Client: The target is a PemK/MazF family toxin of a type II toxin-antitoxin system, from the DPANN group.

Target sequence: MIKGEVWLVEFPFADGHEQIGTRPVIIIADTKVNICIVVPLTSNLQALRFPYTIEINPSRKNGLREISVALIFQVRAIDKKRLIKKLGKIEMNVLKEIDLMLKNLLDI

Starting nanobody, numbered sequentially along the chain: QVQLVESGGGLVRPGGSLRLSCAASGSISSINRAGWYRQAPGKQRELVARIYGNGFIFYADSVKGRFTISRDNAKNAVYLQMNSLKPEDTAVYYCNAFFGGEGGATYWGQGTQVTVSS

Modelled complex:
């Protein structure tokens, strides 16, 4: 897997307000162990009210079926075994915006 | 149908200031987020500033401390105050907004030219 790839992922049941079920994510980093760092996507467009979110238009290249919101503030580690299927790759201009927001969020 | 119209561009000397305005026209339900992008000749369009529906603001590193984005929800308008302008700020500036609701969409203005030159 490569940074910027869009993958379908299975999220298990979790305590709290986390999303469950099958969701697309954007790969941010491959840790070289069984873990990768991802930004989850949601189809709930009201998420754009919150900071560290970016809308992503669907395209053949990125493999999304509908307008999605990257939840950059929910960047997280997941086990690579949860990766189900590669959908595509995010457009470079969108990935640049995600990187800028990650840098700001992480104060680096 | 929503249209975004930028204004306030022009020619200014280094160190000068300009205020860009972006007015939305047509039917509008809500603005989830708005922003300013710029594109210099032969270069890709880049993000300058973004303001979210909850008021949070993001700036590109190259403009922090010099540019201020704001919005006036009553007028359906977004502004970019640009101070301490430099020649590298020369570009066409585009307003961009995402209007929410089911089947939401991103809209772009036509652009306004900003030229910083001695």
């Amino acid at each position: 897997m490569i940074k910027g790839e869009v993958w379908l992922v299975e999220f298990p049941f979790a305590d709290g307000h986390e999303q469950i079920g099958t969701r697309p994510v954007i790969i941010i980093a491959d840790t070289k162990v069984n873990i990768c760092i991802v930004v989850p996507l949601t189809s709930n467009l009201q998420a754009l009210r919150f900071p560290y979110t970016i809308e992503i238009n669907p395209s053949r290249k990125n493999g999304l079926r509908e307008i999605s919101v990257a939840l950059i503030f929910q960047v997280r580690a997941i086990d690579k075994k949860r990766l189900i299927k590669k959908l595509g790759k995010i457009e470079m201009n969108v990935l640049k915006e995600i990187d800028l927001m990650l840098k700001n969020l992480l104060d680096i | 149908q929503v249209q975004l119209v930028e204004s306030g561009g022009g020619l200014v000397r280094p160190g000068g200031s300009l205020r860009l305005s972006c007015a939305a026209s047509g039917s509008i339900s809500s603005i989830n987020r708005a922003g300013w992008y710029r594109q210099a000749p032969g270069k890709q369009r880049e993000l300058v500033a973004r303001i979210y529906g909850n008021g949070f603001i993001f700036y590109a590193d190259s403009v922090k401390g010099r540019f201020t984005i704001s919005r006036d929800n009553a007028k359906n308008a977004v502004y970019l105050q640009m101070n301490s302008l430099k020649p590298e700020d020369t570009a066409v500036y585009y307003c961009n907004a995402f209007f929410g609701g089911e089947g939401g969409a991103t809209y772009w203005g036509q652009g306004t030219q900003v030229t910083v030159s001695s």

Consultant: The structures are computed, so every effect on binding is a prediction rather than a measurement.

Client: What does the first step, F58M in CDR2, do?

Consultant: Predicted binding is stronger. Like phenylalanine, the binder's Met58 lies against Leu100, Met101 and Asn104 on a target helix. Its flexible chain may fit this largely hydrophobic patch better than a rigid ring, although the salt bridge from binder Arg33 to target Glu55 is lost. This becomes the reference.

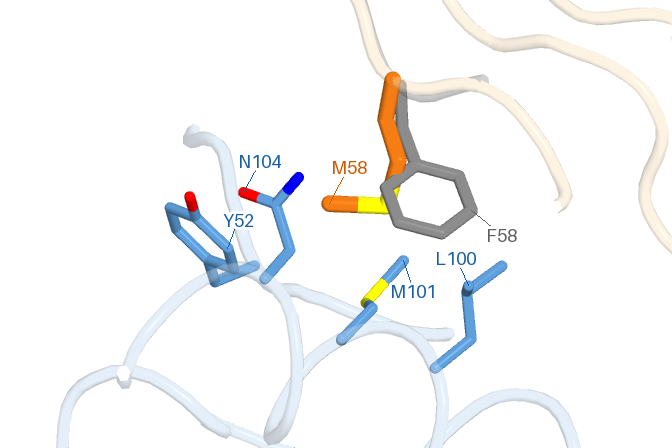
F58M beside target Tyr52, Leu100, Met101 and Asn104, with the old side chain gray, the new one orange and target residues blue. Dashes in these pictures mark polar contacts in a single prediction; the text follows the consensus of the predictions, so the two can differ.

Client: What about N32Q in CDR1 with G100Y in CDR3?

Consultant: The modelled interface deteriorates. Gln32 only grazes target Arg49, where asparagine rested against it. Tyr100 leans on target Gln46 but loses the backbone hydrogen bond that glycine made to it. Either loss could matter, and neither mutation is kept.

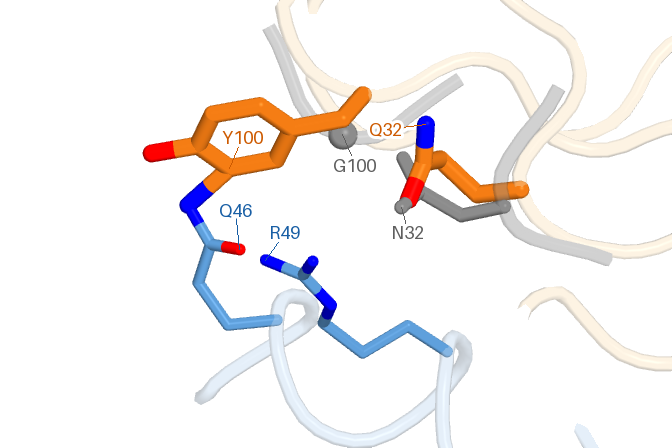
N32Q and G100Y with target Gln46 and Arg49.

Client: And F56S in CDR2 with F98P in CDR3?

Consultant: That is a far poorer predicted binder. In the reference, Phe56 covers Pro51 and Tyr52 in a target loop, while Phe98 sits against the target's helical Leu45, Gln46, Leu48 and Arg49. With both rings gone, the binder finds no reliable placement. Lost packing or proline's constraint on the backbone could be responsible.

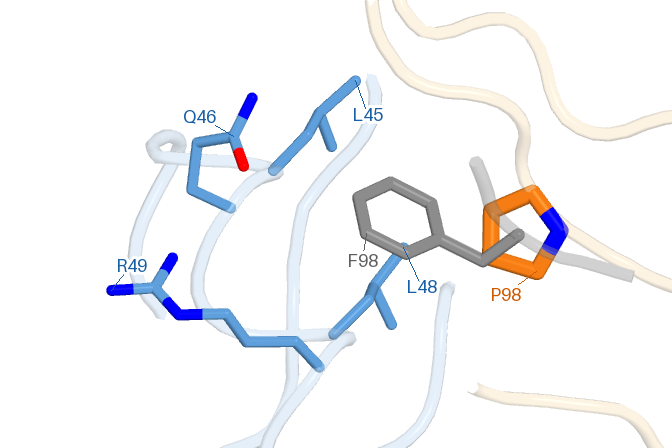
F98P, laid onto the reference pose, with target Leu45, Gln46, Leu48 and Arg49.

Client: Does G104A in CDR3 matter?

Consultant: Predicted binding is essentially unchanged. Glycine and alanine both just brush target Leu45 and Gln46, so the added methyl group seems to have little to do. Gly104 stays.

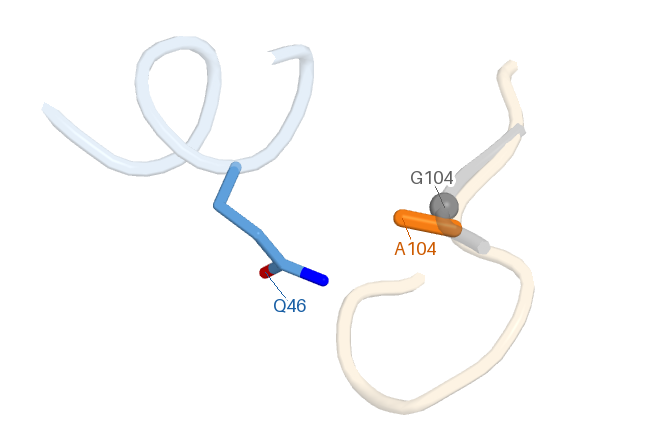
G104A near target Gln46.

Client: How does Y52S in CDR2 fare?

Consultant: It is predicted to bind far more weakly. The binder's Tyr52 rests on target Phe50 and Pro51, whereas serine contacts target Glu55 in a different overall pose. This suggests that a large side chain here helps seat the nanobody on the loop. The tyrosine is retained.

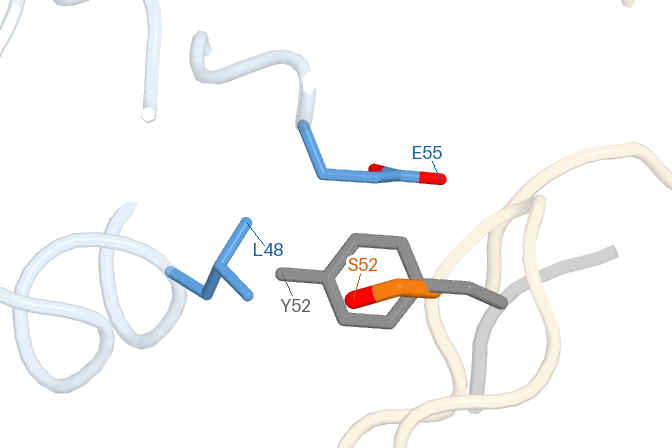
Y52S with target Leu48 and Glu55, the old binder laid onto the new pose.

Client: Suppose M58F restores phenylalanine, alongside G103D in CDR3?

Consultant: The modelled interface deteriorates sharply. Phe58 keeps target Leu100 and Asn104 but misses Met101. Asp103 has no lasting contact, where glycine skimmed target Leu45 and Gln46, and framework Gln44 lets go of target Asn93. The reversal agrees with the earlier preference for methionine, but aspartate may add its own cost. Both are dropped.

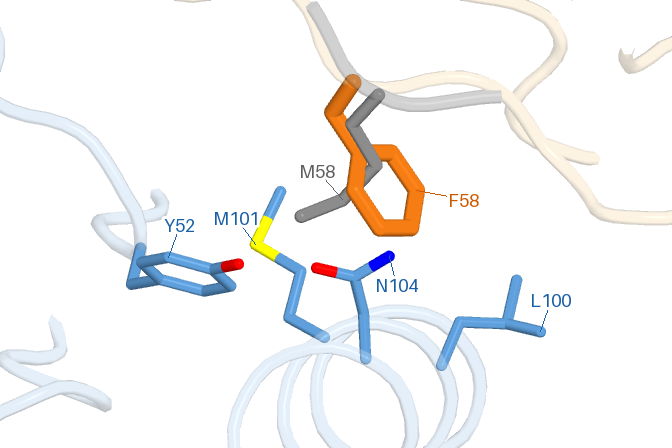
M58F with target Tyr52, Leu100, Met101 and Asn104.

Client: What happens with R33Q in CDR1 and I57T in CDR2?

Consultant: The pair is predicted to bind more tightly. Arg33 was only marginally in touch with target Leu48, Thr53 and Glu55. The shorter, neutral Gln33 hydrogen-bonds to the target's Leu48 backbone and to Thr53. Neither isoleucine nor threonine at 57 holds a steady contact, which makes glutamine the likelier contributor, though it is not tested alone. Both enter the reference.

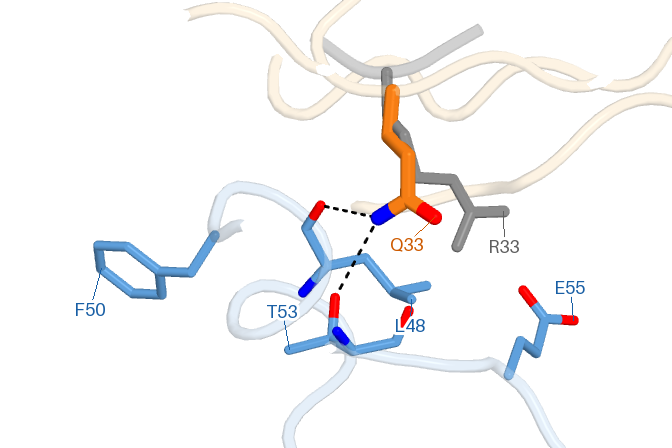
R33Q with target Leu48, Phe50, Thr53 and Glu55.

Client: What does F98Y do?

Consultant: It is about an equal predicted binder. Tyrosine still packs against target Leu45 and Leu48, and adds hydrogen bonds to the Leu45 backbone and Gln46. However, the ring's packing on target Arg49 goes, as does a backbone hydrogen bond between framework Arg45 and target Asn93. Gains and losses may cancel, and the reference keeps Phe98.

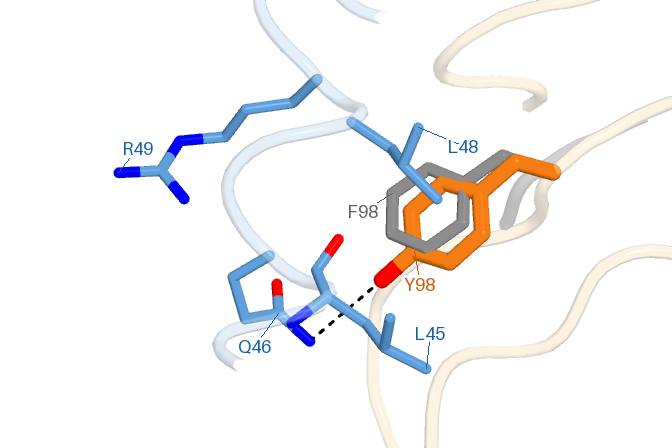
F98Y with target Leu45, Gln46, Leu48 and Arg49.

Client: And F98Y together with F56V?

Consultant: The modelled interface improves. Tyr98 makes the same hydrogen bonds, this time lying against both Leu48 and Arg49 of the target. Val56 preserves phenylalanine's contact with target Tyr52. Nearby, the binder's Tyr52 gains packing on target Tyr52 and a hydrogen bond to the Thr53 backbone, while binder Asn54 reaches target Pro51.

Since F98Y alone makes little difference, valine appears to matter in this combination, perhaps by letting CDR2 settle closer. The pair becomes the reference.

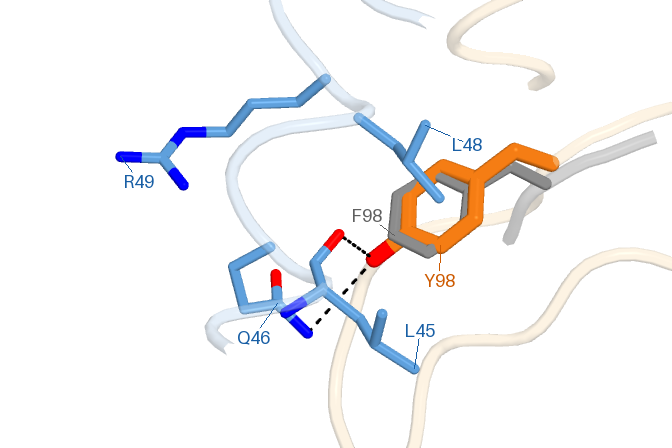
F98Y, in the variant also carrying F56V, with target Leu45, Gln46, Leu48 and Arg49.

Client: What about G101Y in CDR3?

Consultant: Predicted binding stays about level. Gly101 makes a backbone hydrogen bond to target Gln46, which tyrosine hardly reaches. That bond seems dispensable here, but the ring brings no advantage, so glycine remains.

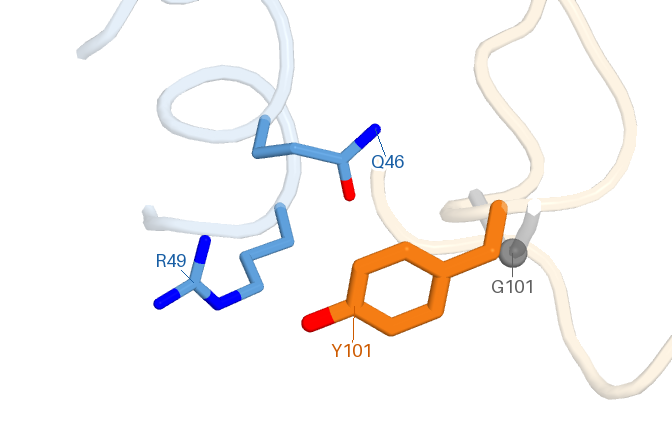
G101Y with target Gln46 and Arg49.

Client: And T57L?

Consultant: The modelled interface neither improves nor deteriorates appreciably. In the current reference, Thr57 hydrogen-bonds to target Asn104 through its backbone, and leucine does the same. A main-chain contact plausibly explains the tolerance. Threonine stays.

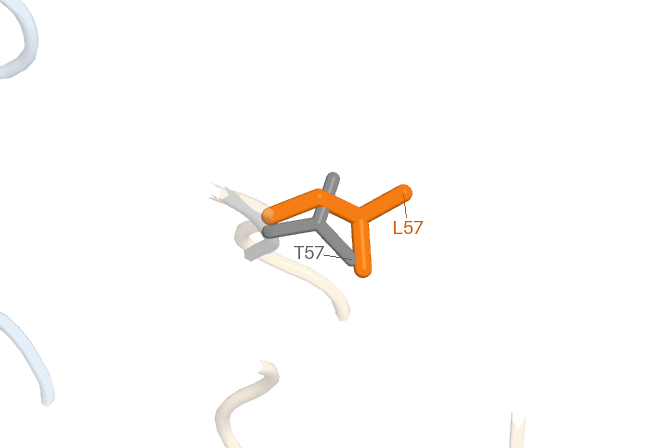
T57L, with no target residue near enough to be drawn.

Client: How does T106W in CDR3 turn out?

Consultant: It is a poorer predicted binder. Tryptophan keeps threonine's hydrogen bond to Glu55 on the target strand and adds packing there. Elsewhere, binder Tyr98 loses its bond to the target's Leu45 backbone, and binder Thr57 its bond to target Asn104. The bulky ring may nudge the nanobody out of position, and it is not kept.

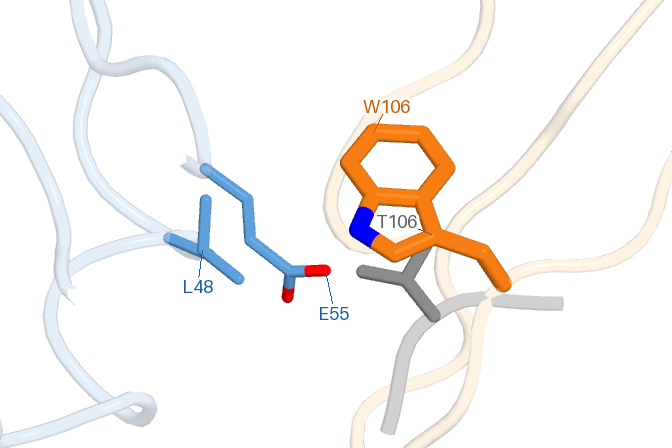
T106W with target Leu48 and Glu55.

Client: What do N32A and Q33L do together?

Consultant: Predicted binding is much weaker. Ala32 scarcely reaches target Arg49, against which asparagine packed. Leu33 touches target Leu48, but its hydrocarbon side chain cannot replace glutamine's hydrogen bonds to that residue's backbone and to Thr53. This site seems to favor a polar partner, though the mutations' costs cannot be separated. The reference stands.

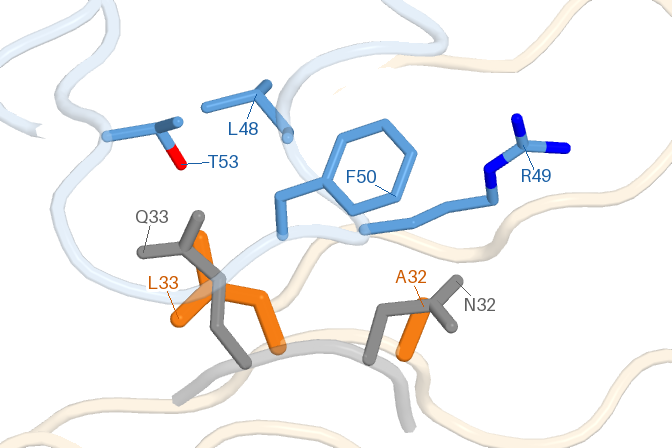
N32A and Q33L with target Leu48, Arg49, Phe50 and Thr53.

Client: What about Y52M with T57Q?

Consultant: This variant is predicted to bind about as tightly as the reference. Met52 gives up tyrosine's hydrogen bond to the target's Thr53 backbone, but still covers target Pro51 and Tyr52 and also reaches Met101. Gln57 loses the backbone bond to target Asn104. Set beside the serine result, this suggests that nonpolar bulk at 52 matters more than the hydroxyl. Neither mutation is carried forward.

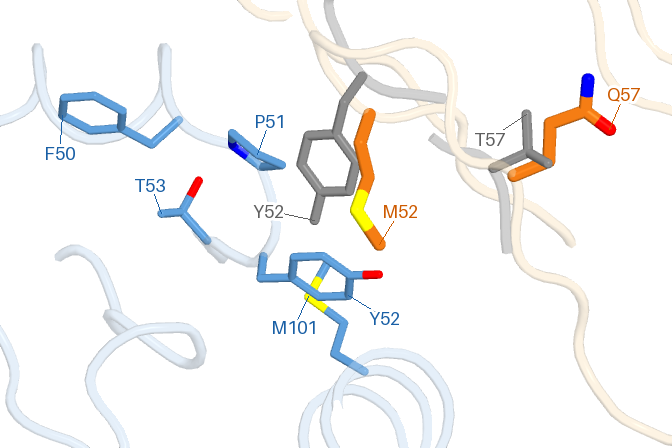
Y52M and T57Q with target Phe50, Pro51, Tyr52, Thr53 and Met101.

Client: And N54L in CDR2?

Consultant: It is predicted to bind more weakly. Asn54 rests against target Pro51, while leucine makes no consistent contact, and the packing between binder Tyr52 and target Tyr52 disappears. Leucine's shape may suit this part of CDR2 poorly, so asparagine stays.

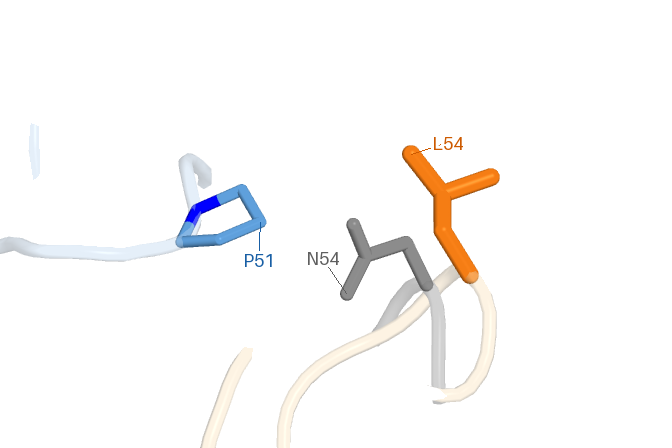
N54L near target Pro51.

Client: What about N54H at the same position?

Consultant: Predicted binding hardly changes. Histidine maintains the contact with target Pro51, which binder Val56 now touches too. A flat, polar group, whether amide or imidazole, appears to fit here. Without a gain, the reference keeps Asn54.

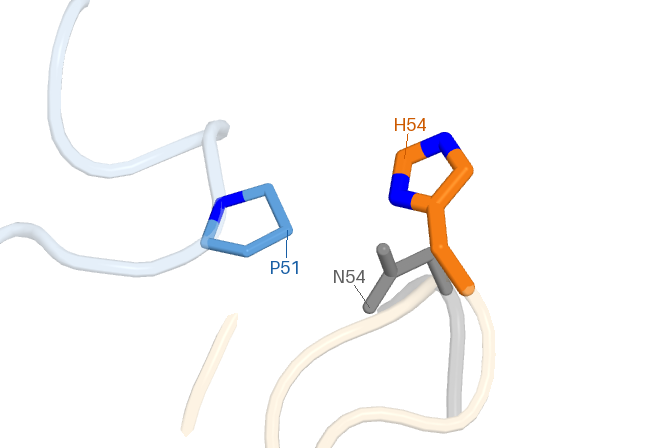
N54H near target Pro51.

Client: What follows from Y98L with T106L?

Consultant: The modelled interface deteriorates greatly. Leu98 still contacts target Leu48 and Arg49, but tyrosine's hydrogen bonds to the Leu45 backbone and Gln46 are gone. Leu106 lies against target Glu55 without threonine's hydrogen bond. Phenylalanine served about as well as tyrosine at 98 earlier, so losing the ring, or placing a greasy group beside the glutamate, may matter more than losing that hydroxyl. Both are discarded.

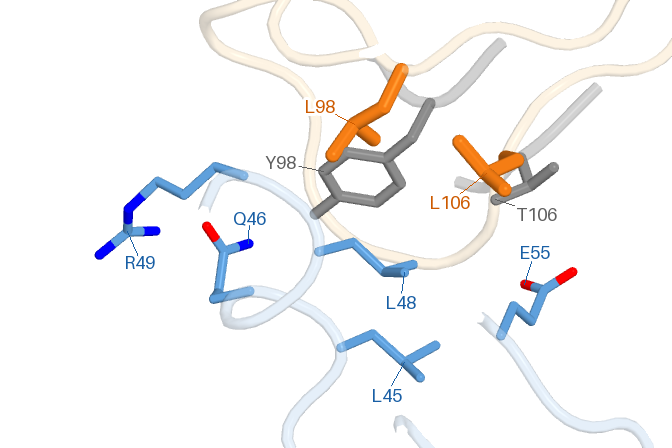
Y98L and T106L with target Leu45, Gln46, Leu48, Arg49 and Glu55.

Client: And Y52R with Y98Q?

Consultant: Predicted binding is far weaker. The binder's Tyr52 had engaged target Pro51, Tyr52 and Thr53, and its Tyr98 the helix from Leu45 to Arg49. With arginine and glutamine in their place, no dependable pose emerges, so there are no new contacts to read. Flexible polar chains probably cannot supply the same packing, though either mutation could dominate. The reference is unchanged.

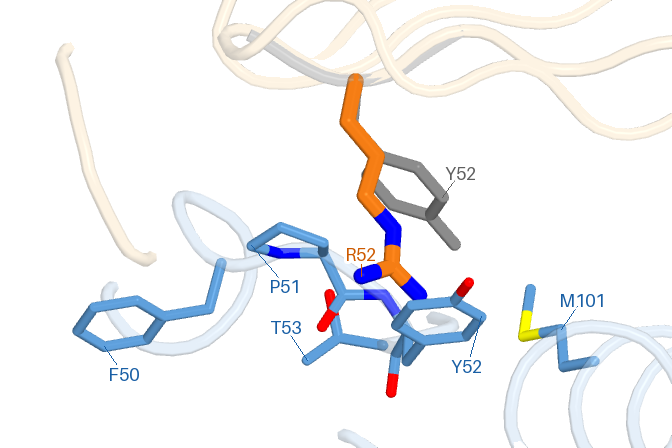
Y52R, laid onto the reference pose, with target Phe50, Pro51, Tyr52, Thr53 and Met101.

Client: Which design comes out best overall?

Consultant: The one carrying R33Q, F56V, I57T, F58M and F98Y. It is a far better predicted binder than the start, with moderate confidence in the modelled interface.

Final sequence: QVQLVESGGGLVRPGGSLRLSCAASGSISSINQAGWYRQAPGKQRELVARIYGNGVTMYADSVKGRFTISRDNAKNAVYLQMNSLKPEDTAVYYCNAYFGGEGGATYWGQGTQVTVSS

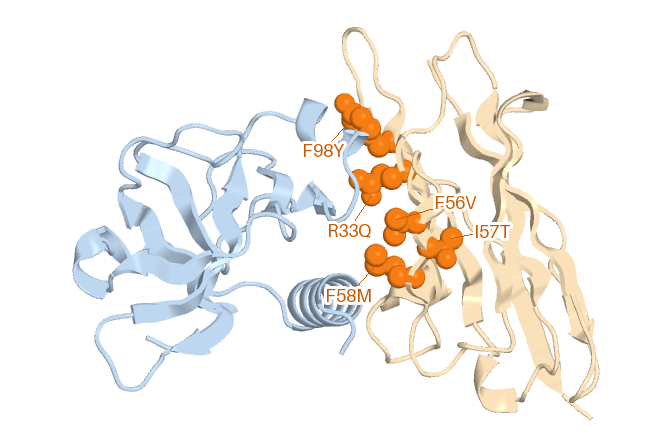
The final complex, with the target pale blue, the binder pale orange and side chains that differ from the start as orange spheres.

Client: So what does this target want from a binder?

Consultant: The predictions favor an aromatic ring at binder position 98 against the target's Leu45 to Arg49 helix, and a large, mostly nonpolar residue at 52, tyrosine or methionine, over target Pro51 and Tyr52. They favor methionine at 58 against target Met101 and Asn104, and valine at 56 when paired with Tyr98.

Among the binder's polar residues, they favor Gln33 for the target's Leu48 backbone and Thr53, Asn32 beside target Arg49, asparagine or histidine at 54 on target Pro51, and a compact Thr106 for target Glu55. Framework Tyr37 and Leu47, never varied, meet target Glu97. Binder positions 57, 101 and 104 tolerate the replacements tried.

The predictions argue against serine at 52, leucine at 54 and tryptophan at 106. From paired mutations, and so less certainly, they also discourage removing the ring at 98, putting leucine at 33 or 106, and introducing arginine at 52, tyrosine at 100 or aspartate at 103.